# Changing a nanobody at its interface with the ATP synthase epsilon chain

A proline in a loop of the bacterial ATP synthase epsilon chain marks the site considered here. Beside it, strands present valine, leucine and tyrosine side chains, with charged residues nearby. The binder is a nanobody that meets this surface through its three binding loops, CDR1, CDR2 and CDR3. Every structure and binding effect described here is predicted by computation, not measured.

Target sequence: MFVLNLVTPEKKLVTELEVDEVIVPAHKGQLDILPGHAPLMTTLATGILKYRAKGGTELQTVVVSWGYCEVHPDGVVILAEIAESLEEIDHERAQAQVKKAKQALLDPLLESDQIEMFQHKLERAQARLEALGAQEKDTLH

Starting nanobody: QLQLVESGGGLVQAGGSMRLSCAASRNVTRFYLGWHRQAPGKQRELVAKIFVDVAFYADSVKGRFTISRDNTKNTVYLQMNSLKVEDTAVYYCAAFNFMKQEEYWGQGTQVTVSS

Predicted starting complex, target first:
């Protein structure tokens, strides 16, 4: 039995779901986790997590930010500050967030911590658009 | 800046029970909390850990130990049942902020299981 738990402090997005596959956004690229994967503990980049229920054919999509992943013989635990399913994401709002973050990053007077904050917001909004099947395109006019 | 203080350790007969407590100096709702132990001559090992209400246990304690937390008291507990002599160790409370990759440890409490 190989189960996924995906939790934030506010909600349990996935609880004890048997899975055939979990794909996590590691910092050096996607990590594909199947039953029998070696033990692993890592932080996750802001991006798209996918999983497939046992016996299913479709990958479910979750946007995660400030995530952490543990792989055990019995399954995978994903802890995140932010985890959003596709139905929780508003496409127009995500587009606006990209535009706003890009515009904020044009300010030459930003301190390094402000740059990091806006870059993180941009990455998160871009991940939201990618999850909906929308490419990060220049939607600014 | 987070302080962790363990309590509840002591001497117990094999087959007995004991509950450890760990009080945190501030809110730990968003922390991964856990108990580790170190027996004489051995490396420190994970016993149990909990995030929100999702718990993990070492194979050696599954079914005998229960980790829980009370966020209103900033406290994590370890209920230890059916204790064995091999459970004898110093038990440490730990808190991990995975976003900042910061670890915090208590000073430890001795648990001694006599036959």
């Amino acid at each position: 039995m190989f189960v996924l738990n995906l939790v934030t402090p506010e909600k349990k997005l996935v609880t004890e779901l048997e899975v055939d596959e979990v794909i996590v956004p590691a910092h050096k690229g996607q990590l594909d986790i199947l039953p029998g994967h070696a033990p692993l503990m890592t932080t996750l980049a802001t991006g798209i997590l996918k999983y497939r229920a046992k016996g299913g054919t479709e990958l479910q999509t979750v946007v995660v930010s400030w995530g952490y992943c543990e792989v055990h013989p019995d399954g995978v635990v994903i802890l995140a500050e932010i985890a959003e399913s596709l139905e929780e994401i508003d496409h127009e709002r995500a587009q606006a967030q990209v535009k706003k973050a890009k515009q904020a990053l044009l300010d030459p007077l930003l301190e390094s911590d402000q740059i990091e904050m806006f870059q993180h917001k941009l990455e998160r909004a871009q991940a939201r658009l990618e999850a909906l099947g929308a490419q990060e395109k220049d939607t600014l006019h | 800046q987070l302080q962790l203080v363990e309590s509840g350790g002591g001497l117990v007969q094999a087959g007995g029970s004991m509950r450890l407590s760990c009080a945190a100096s501030r809110n730990v709702t968003r922390f991964y909390l856990g108990w580790h132990r170190q027996a004489p001559g051995k490396q420190r090992e994970l016993v149990a850990k909990i995030f929100v209400d999702v718990a993990f246990y070492a194979d050696s304690v599954k079914g005998r130990f229960t980790i829980s937390r009370d966020n209103t008291k900033n406290t994590v507990y370890l209920q230890m049942n059916s204790l064995k002599v091999e459970d004898t160790a110093v038990y440490y409370c730990a808190a991990f902020n995975f976003m900042k990759q910061e670890e915090y440890w208590g000073q430890g409490t001795q648990v001694t299981v006599s036959s």

Residues are numbered sequentially along each chain, not by an antibody convention. Each variant is made from the working design, the best nanobody so far, and is compared with it.

1. Tyr32 to Phe in CDR1 is paired with Phe98 to Ile in CDR3. Both original rings lie against the target's Tyr68 and Leu79, and Tyr32 hydrogen-bonds to target Glu70. The variant scores below the starting design and is dropped. It has no reliable pose, but losing the hydroxyl, the CDR3 ring or both could explain the decline.

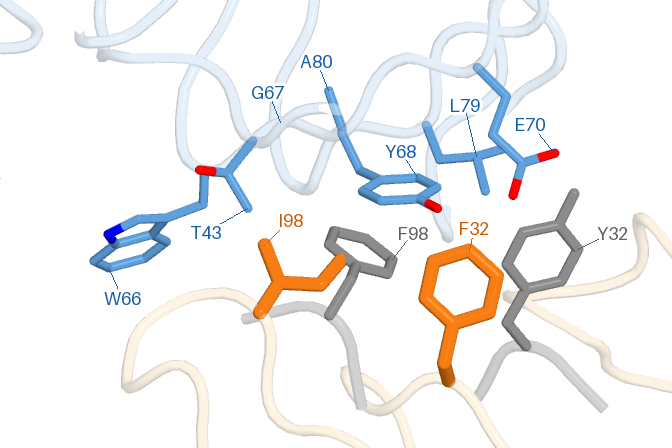
Tyr32 to Phe and Phe98 to Ile, with old side chains gray, new ones orange, and target residues including Tyr68, Glu70 and Leu79 blue. Here and below, any dashes link polar atoms that lie close in one sampled model; the text counts only contacts that most of the models share.

2. Phe96 to Trp enlarges a CDR3 ring that rests on target Tyr68. The change is predicted to be harmless but brings no gain, so Phe96 stays. Tryptophan still reaches Tyr68 while the nanobody's Tyr32 loses touch with it, suggesting that contact is merely redistributed.

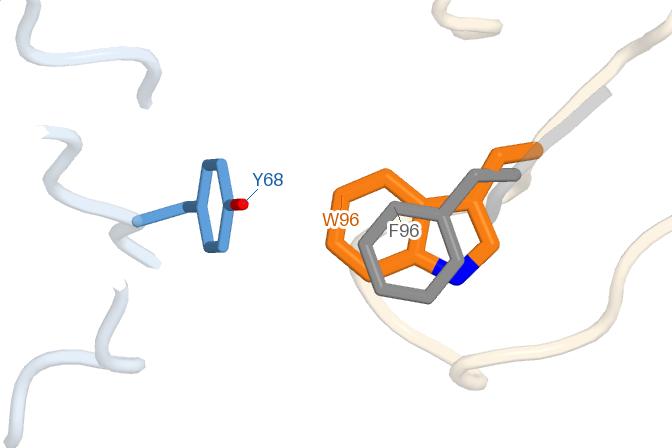
Phe96 to Trp beside target Tyr68.

3. Leu33 to Met in CDR1 accompanies Val52 to Asn in CDR2. Leu33 has no lasting target contact, and Val52 only grazes the target's Thr8 and Pro9. This variant scores far above the start and becomes the working design. Asn52 hydrogen-bonds to the backbone of target Thr8 and Lys11, and the nanobody's Phe51 gains contact with Thr8, although its Tyr32 and Phe56 lose target Glu70 and Val77, respectively. Met33 makes no steady contact, so the amide's new bonds are the likelier cause, though the changes are not tested separately.

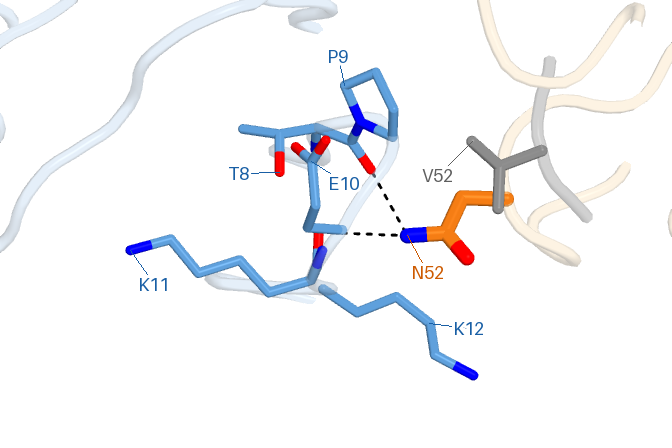
Val52 to Asn beside the target segment from Thr8 to Lys12.

4. Phe31 to Tyr alters a CDR1 residue without steady target contact, while Asn52 to Gly removes the side chain bonded to the target backbone. Together they are predicted to be very harmful, and neither is kept. No dependable pose emerges. Lost hydrogen bonds and a more flexible CDR2 are plausible causes, but Tyr31 may contribute.

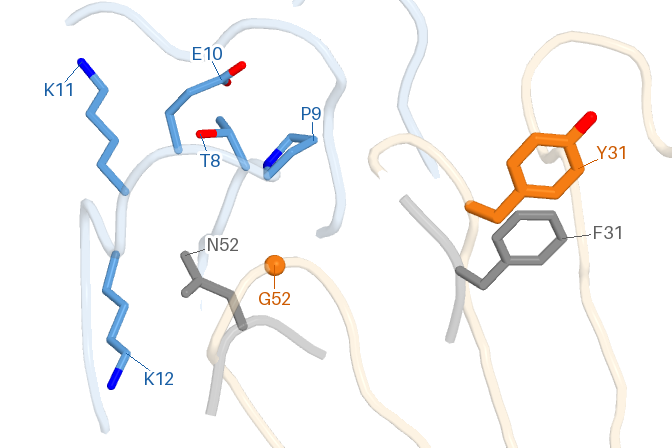
Asn52 to Gly and Phe31 to Tyr, with target Thr8 through Lys12.

5. Lys49 to His and Phe51 to Tyr both fall in CDR2. Lys49 forms a salt bridge with target Glu70, and Phe51 covers target Val7, Thr8, Pro9 and Leu79. The pair scores far below the working design and is discarded. The complex cannot be modelled confidently. Histidine, shorter and mostly uncharged, probably cannot keep the bridge, and tyrosine may push a hydroxyl into a largely nonpolar patch.

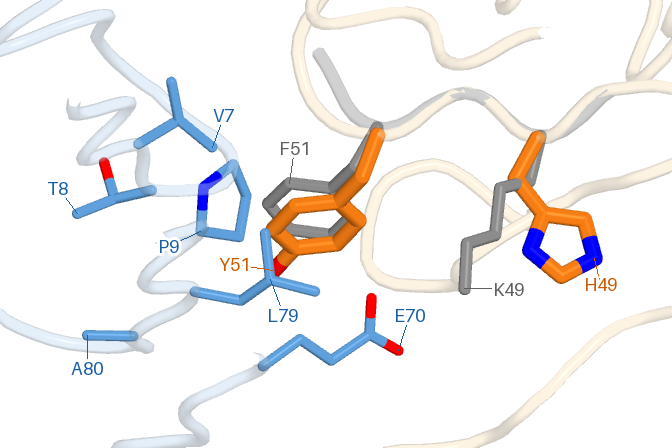
Lys49 to His and Phe51 to Tyr, laid onto the earlier pose near target Val7, Pro9, Glu70 and Leu79.

6. Thr29 to Met changes a CDR1 residue touching target Pro9, and Asn52 to Lys replaces the backbone-bonding amide. The result scores below the working design, which stands. Met29 still touches Pro9, and the nanobody's Tyr32 regains its bond to target Glu70. Lys52 lies against target Lys11 and Lys12 without the backbone bonds, so the cost may come from trading those bonds for neighbouring positive charges.

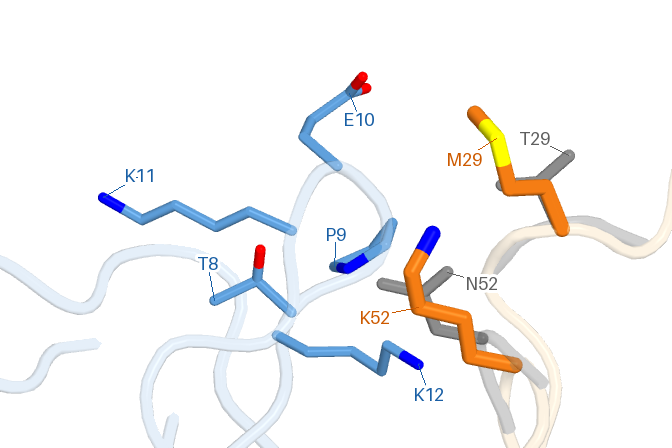
Asn52 to Lys and Thr29 to Met, with target Pro9, Lys11 and Lys12.

7. Arg30 to Lys in CDR1 comes with Phe56 to Leu in CDR2. Arg30 forms salt bridges with target Glu10 and Glu81, while Phe56 leans on target His72. The variant scores level with the working design and is not adopted. Lys30 bridges only to Glu81, and Leu56 just brushes target His72 and Val77. Apparently neither the second bridge nor the ring is essential.

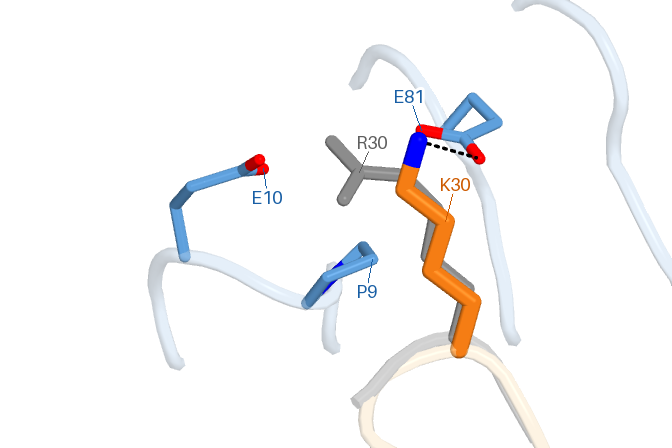
Arg30 to Lys among target Pro9, Glu10 and Glu81.

8. Phe56 to Ile, made alone, replaces the ring that leans on target His72. The change is predicted to be helpful and enters the working design. Ile56 settles against target Val77, where its compact, branched shape may fit more closely. The gain comes even though the nanobody's Asp59 now approaches a like charge, target Asp74.

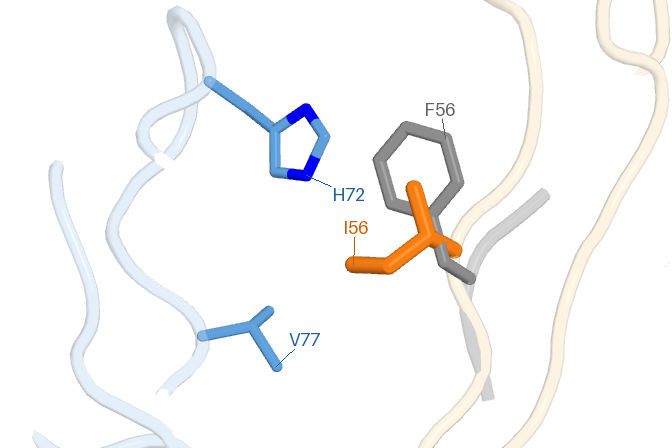
Phe56 to Ile beside target His72 and Val77.

9. Ala55 to Thr in CDR2 is combined with Met99 to Ile in CDR3. Ala55 has no steady partner on the target, whereas Met99 touches target Trp66. The variant scores above the working design, and both changes carry forward. Ile99 contacts target Trp66 and Glu81. Thr55 finds no partner, but the nanobody's Asn52 and Val54 now touch target Val7, its Asp53 lies against target Lys12, and the close pairing of aspartates disappears. Better packing in either loop could account for the gain.

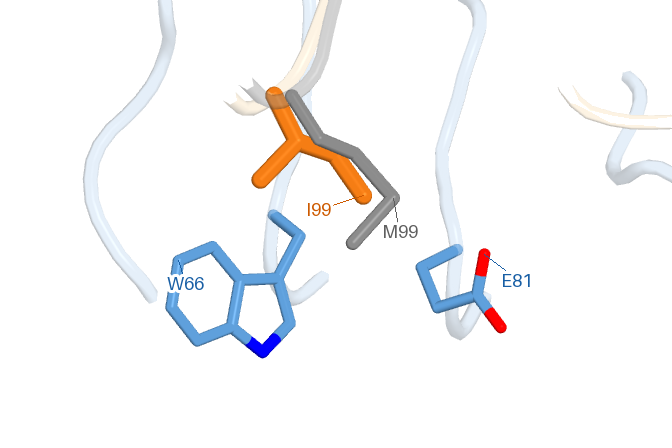
Met99 to Ile with target Trp66 and Glu81.

10. Ile56 to Arg puts a charge where isoleucine now touches both His72 and Val77 of the target. It scores about the same, and Ile56 remains. Arginine hydrogen-bonds to His72 and forms a salt bridge with target Asp74, but the nanobody's Lys62 loses its own bridge to Asp74, and its Val54 and Ile99 lose some packing. The gains and losses seem to cancel.

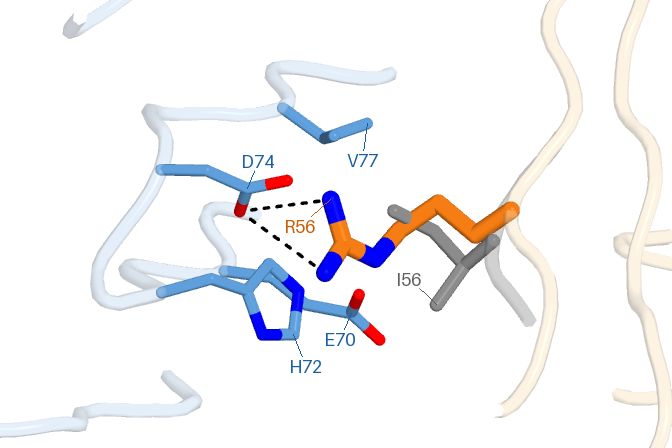
Ile56 to Arg near target His72, Asp74 and Val77.

11. Phe51 to Met removes the ring over target Val7, Pro9 and Leu79, while Ile99 to Tyr adds one at the contact with target Trp66 and Glu81. The combination is predicted to be very harmful and is set aside. With no trustworthy pose, the cause could be the loss of a flat packing surface at 51, crowding at 99, or both.

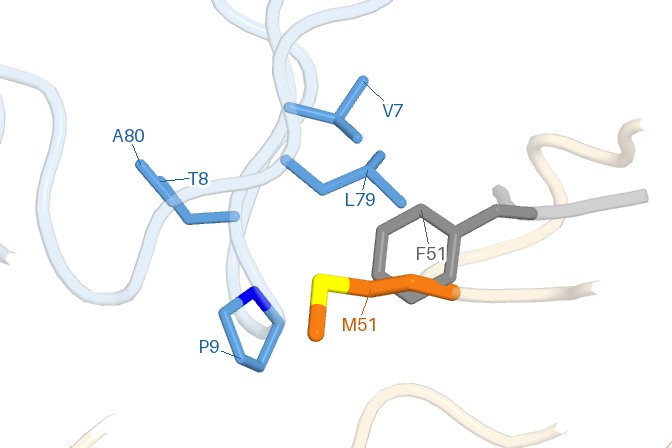
Phe51 to Met with target Val7, Pro9 and Leu79.

12. Lys49 to Asp reverses the charge paired with target Glu70, and Phe51 to Tyr again alters the ring on the nonpolar patch. This variant falls far below the working design and is dropped. Its placement is uncertain. Repulsion between Asp49 and Glu70 is plausible, but Tyr51 is shared with variant 5 and could explain both results.

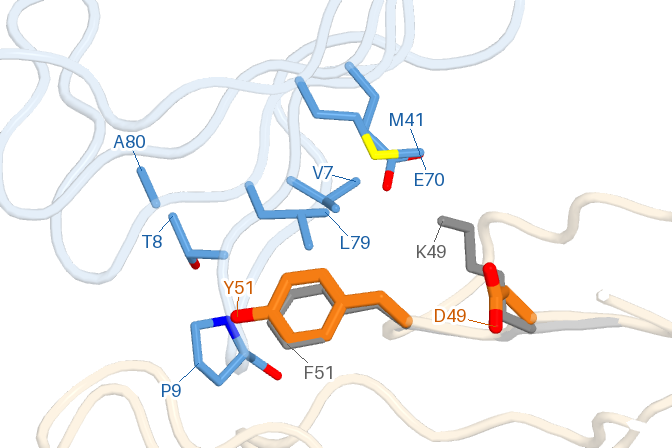
Lys49 to Asp and Phe51 to Tyr, superimposed on the earlier pose with target Val7, Pro9, Glu70 and Leu79.

13. Tyr32 to Leu is made together with Asn52 to Tyr. Tyr32 touches target Tyr68 and Leu79 and bonds to target Glu70, while Asn52 holds the target backbone. The pair scores far below the working design and is not retained. No pose is convincing, but leucine cannot supply the hydroxyl bond, and tyrosine is probably too long to stand in for the amide.

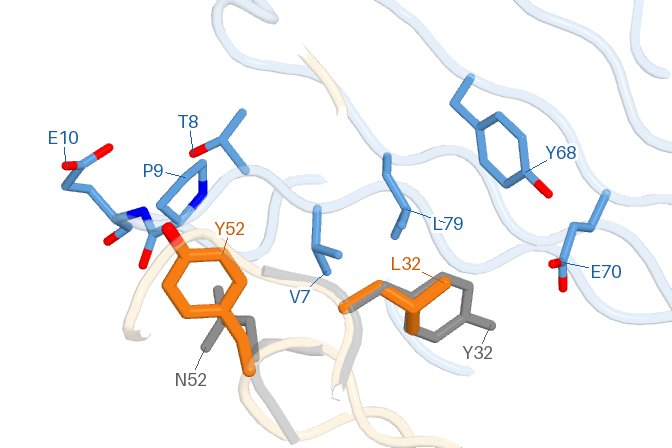
Tyr32 to Leu and Asn52 to Tyr, placed on the earlier pose beside target Thr8, Tyr68, Glu70 and Leu79.

14. Asn52 to Tyr is next paired with Asp53 to Glu. The original CDR2 residues both touch target Lys12, with Asp53 forming a salt bridge. The changes are predicted to be very harmful, so the working design stands. Glu53 keeps the bridge, while Tyr52 bonds to the backbone of target Pro9 instead of Thr8 and Lys11. That substitute bond may be a poor exchange, although Glu53 also loses its predecessor's packing.

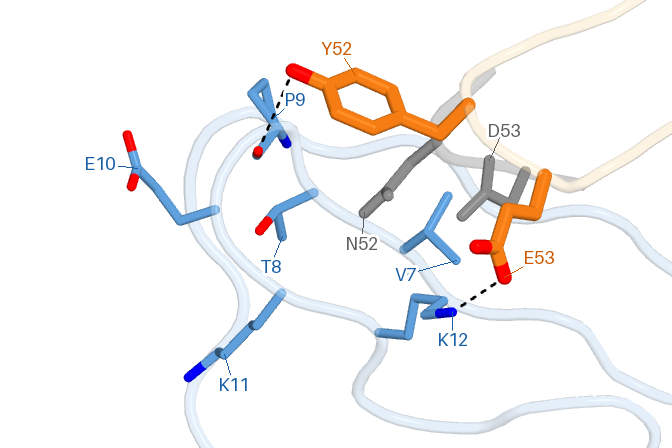
Asn52 to Tyr and Asp53 to Glu along target Val7 through Lys12.

15. Phe51 to Glu, with no accompanying change, replaces the ring covering target Val7, Thr8, Pro9 and Leu79. It scores far below the working design and is rejected. No reliable pose remains, and here the loss can be assigned to position 51. A carboxylate would probably give up its surrounding water on this patch without finding a compensating charge.

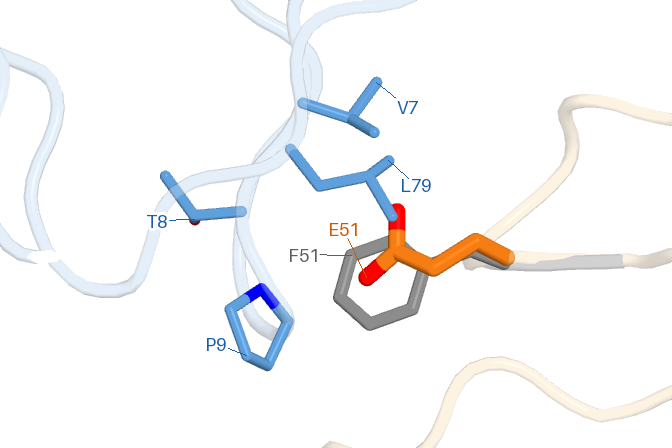
Phe51 to Glu, laid onto the earlier pose with target Val7, Thr8, Pro9 and Leu79.

16. Arg30 to Tyr removes the charge that pairs with target Glu10 and Glu81, and Phe51 to Val shrinks the residue on the nonpolar patch. Predicted to be very harmful, the pair is discarded. The binding geometry is unresolved. Valine may be too small to cover the patch, and losing both salt bridges may add to the cost.

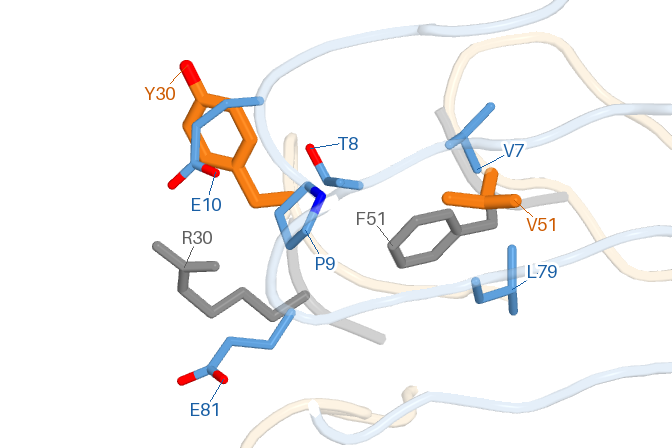
Arg30 to Tyr and Phe51 to Val, with target Pro9, Glu10, Leu79 and Glu81.

17. Asn52 to Val returns the backbone-bonding position to its starting residue, and Gln101 to Leu changes a CDR3 contact with target Thr43. The variant scores below the working design and is not kept. Leu101 still touches Thr43, whereas Val52 only skims target Thr8 and Pro9. The missing hydrogen bonds are again the likelier explanation.

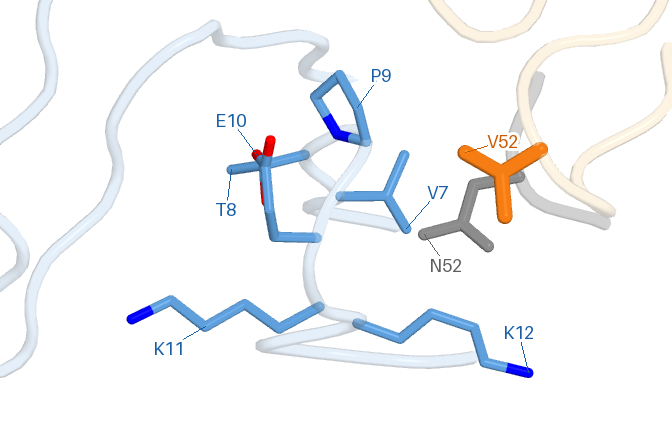
Asn52 to Val beside target Thr8, Pro9 and Lys11.

The best design overall is variant 9, which carries Leu33 to Met, Val52 to Asn, Ala55 to Thr, Phe56 to Ile and Met99 to Ile. It scores far above the start, and its interface is predicted with confidence.

Final nanobody: QLQLVESGGGLVQAGGSMRLSCAASRNVTRFYMGWHRQAPGKQRELVAKIFNDVTIYADSVKGRFTISRDNTKNTVYLQMNSLKVEDTAVYYCAAFNFIKQEEYWGQGTQVTVSS

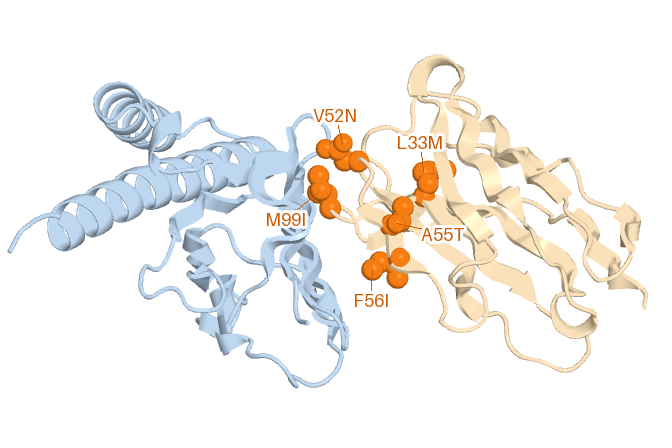
The final complex, with the target pale blue, the nanobody pale orange, and side chains that differ from the start as orange spheres.

The predictions favor a binder that covers the target's nonpolar patch and hydrogen-bonds to the backbone beside it. In CDR2, that means phenylalanine at 51, over target Val7, Pro9 and Leu79, and asparagine at 52, reaching target Thr8 and Lys11. Every variant that replaces either scores lower, although only Phe51 to Glu is tested alone.

Around this core, the favored design sets the aromatic Tyr32, Phe96 and Phe98 against target Tyr68, and Ile99 against target Trp66. Position 56 does better with isoleucine than with phenylalanine, and arginine serves about as well as isoleucine through different contacts. Opposite charges complete the interface: the binder's Arg30, Lys49, Asp53 and Lys62 meet target Glu81, Glu70, Lys12 and Asp74, respectively. The predictions argue against an acid at 51 and, less directly, against giving up the amide at 52 or trimming the side chains at 32 and 98. They also show no reward for a new contact that displaces existing ones.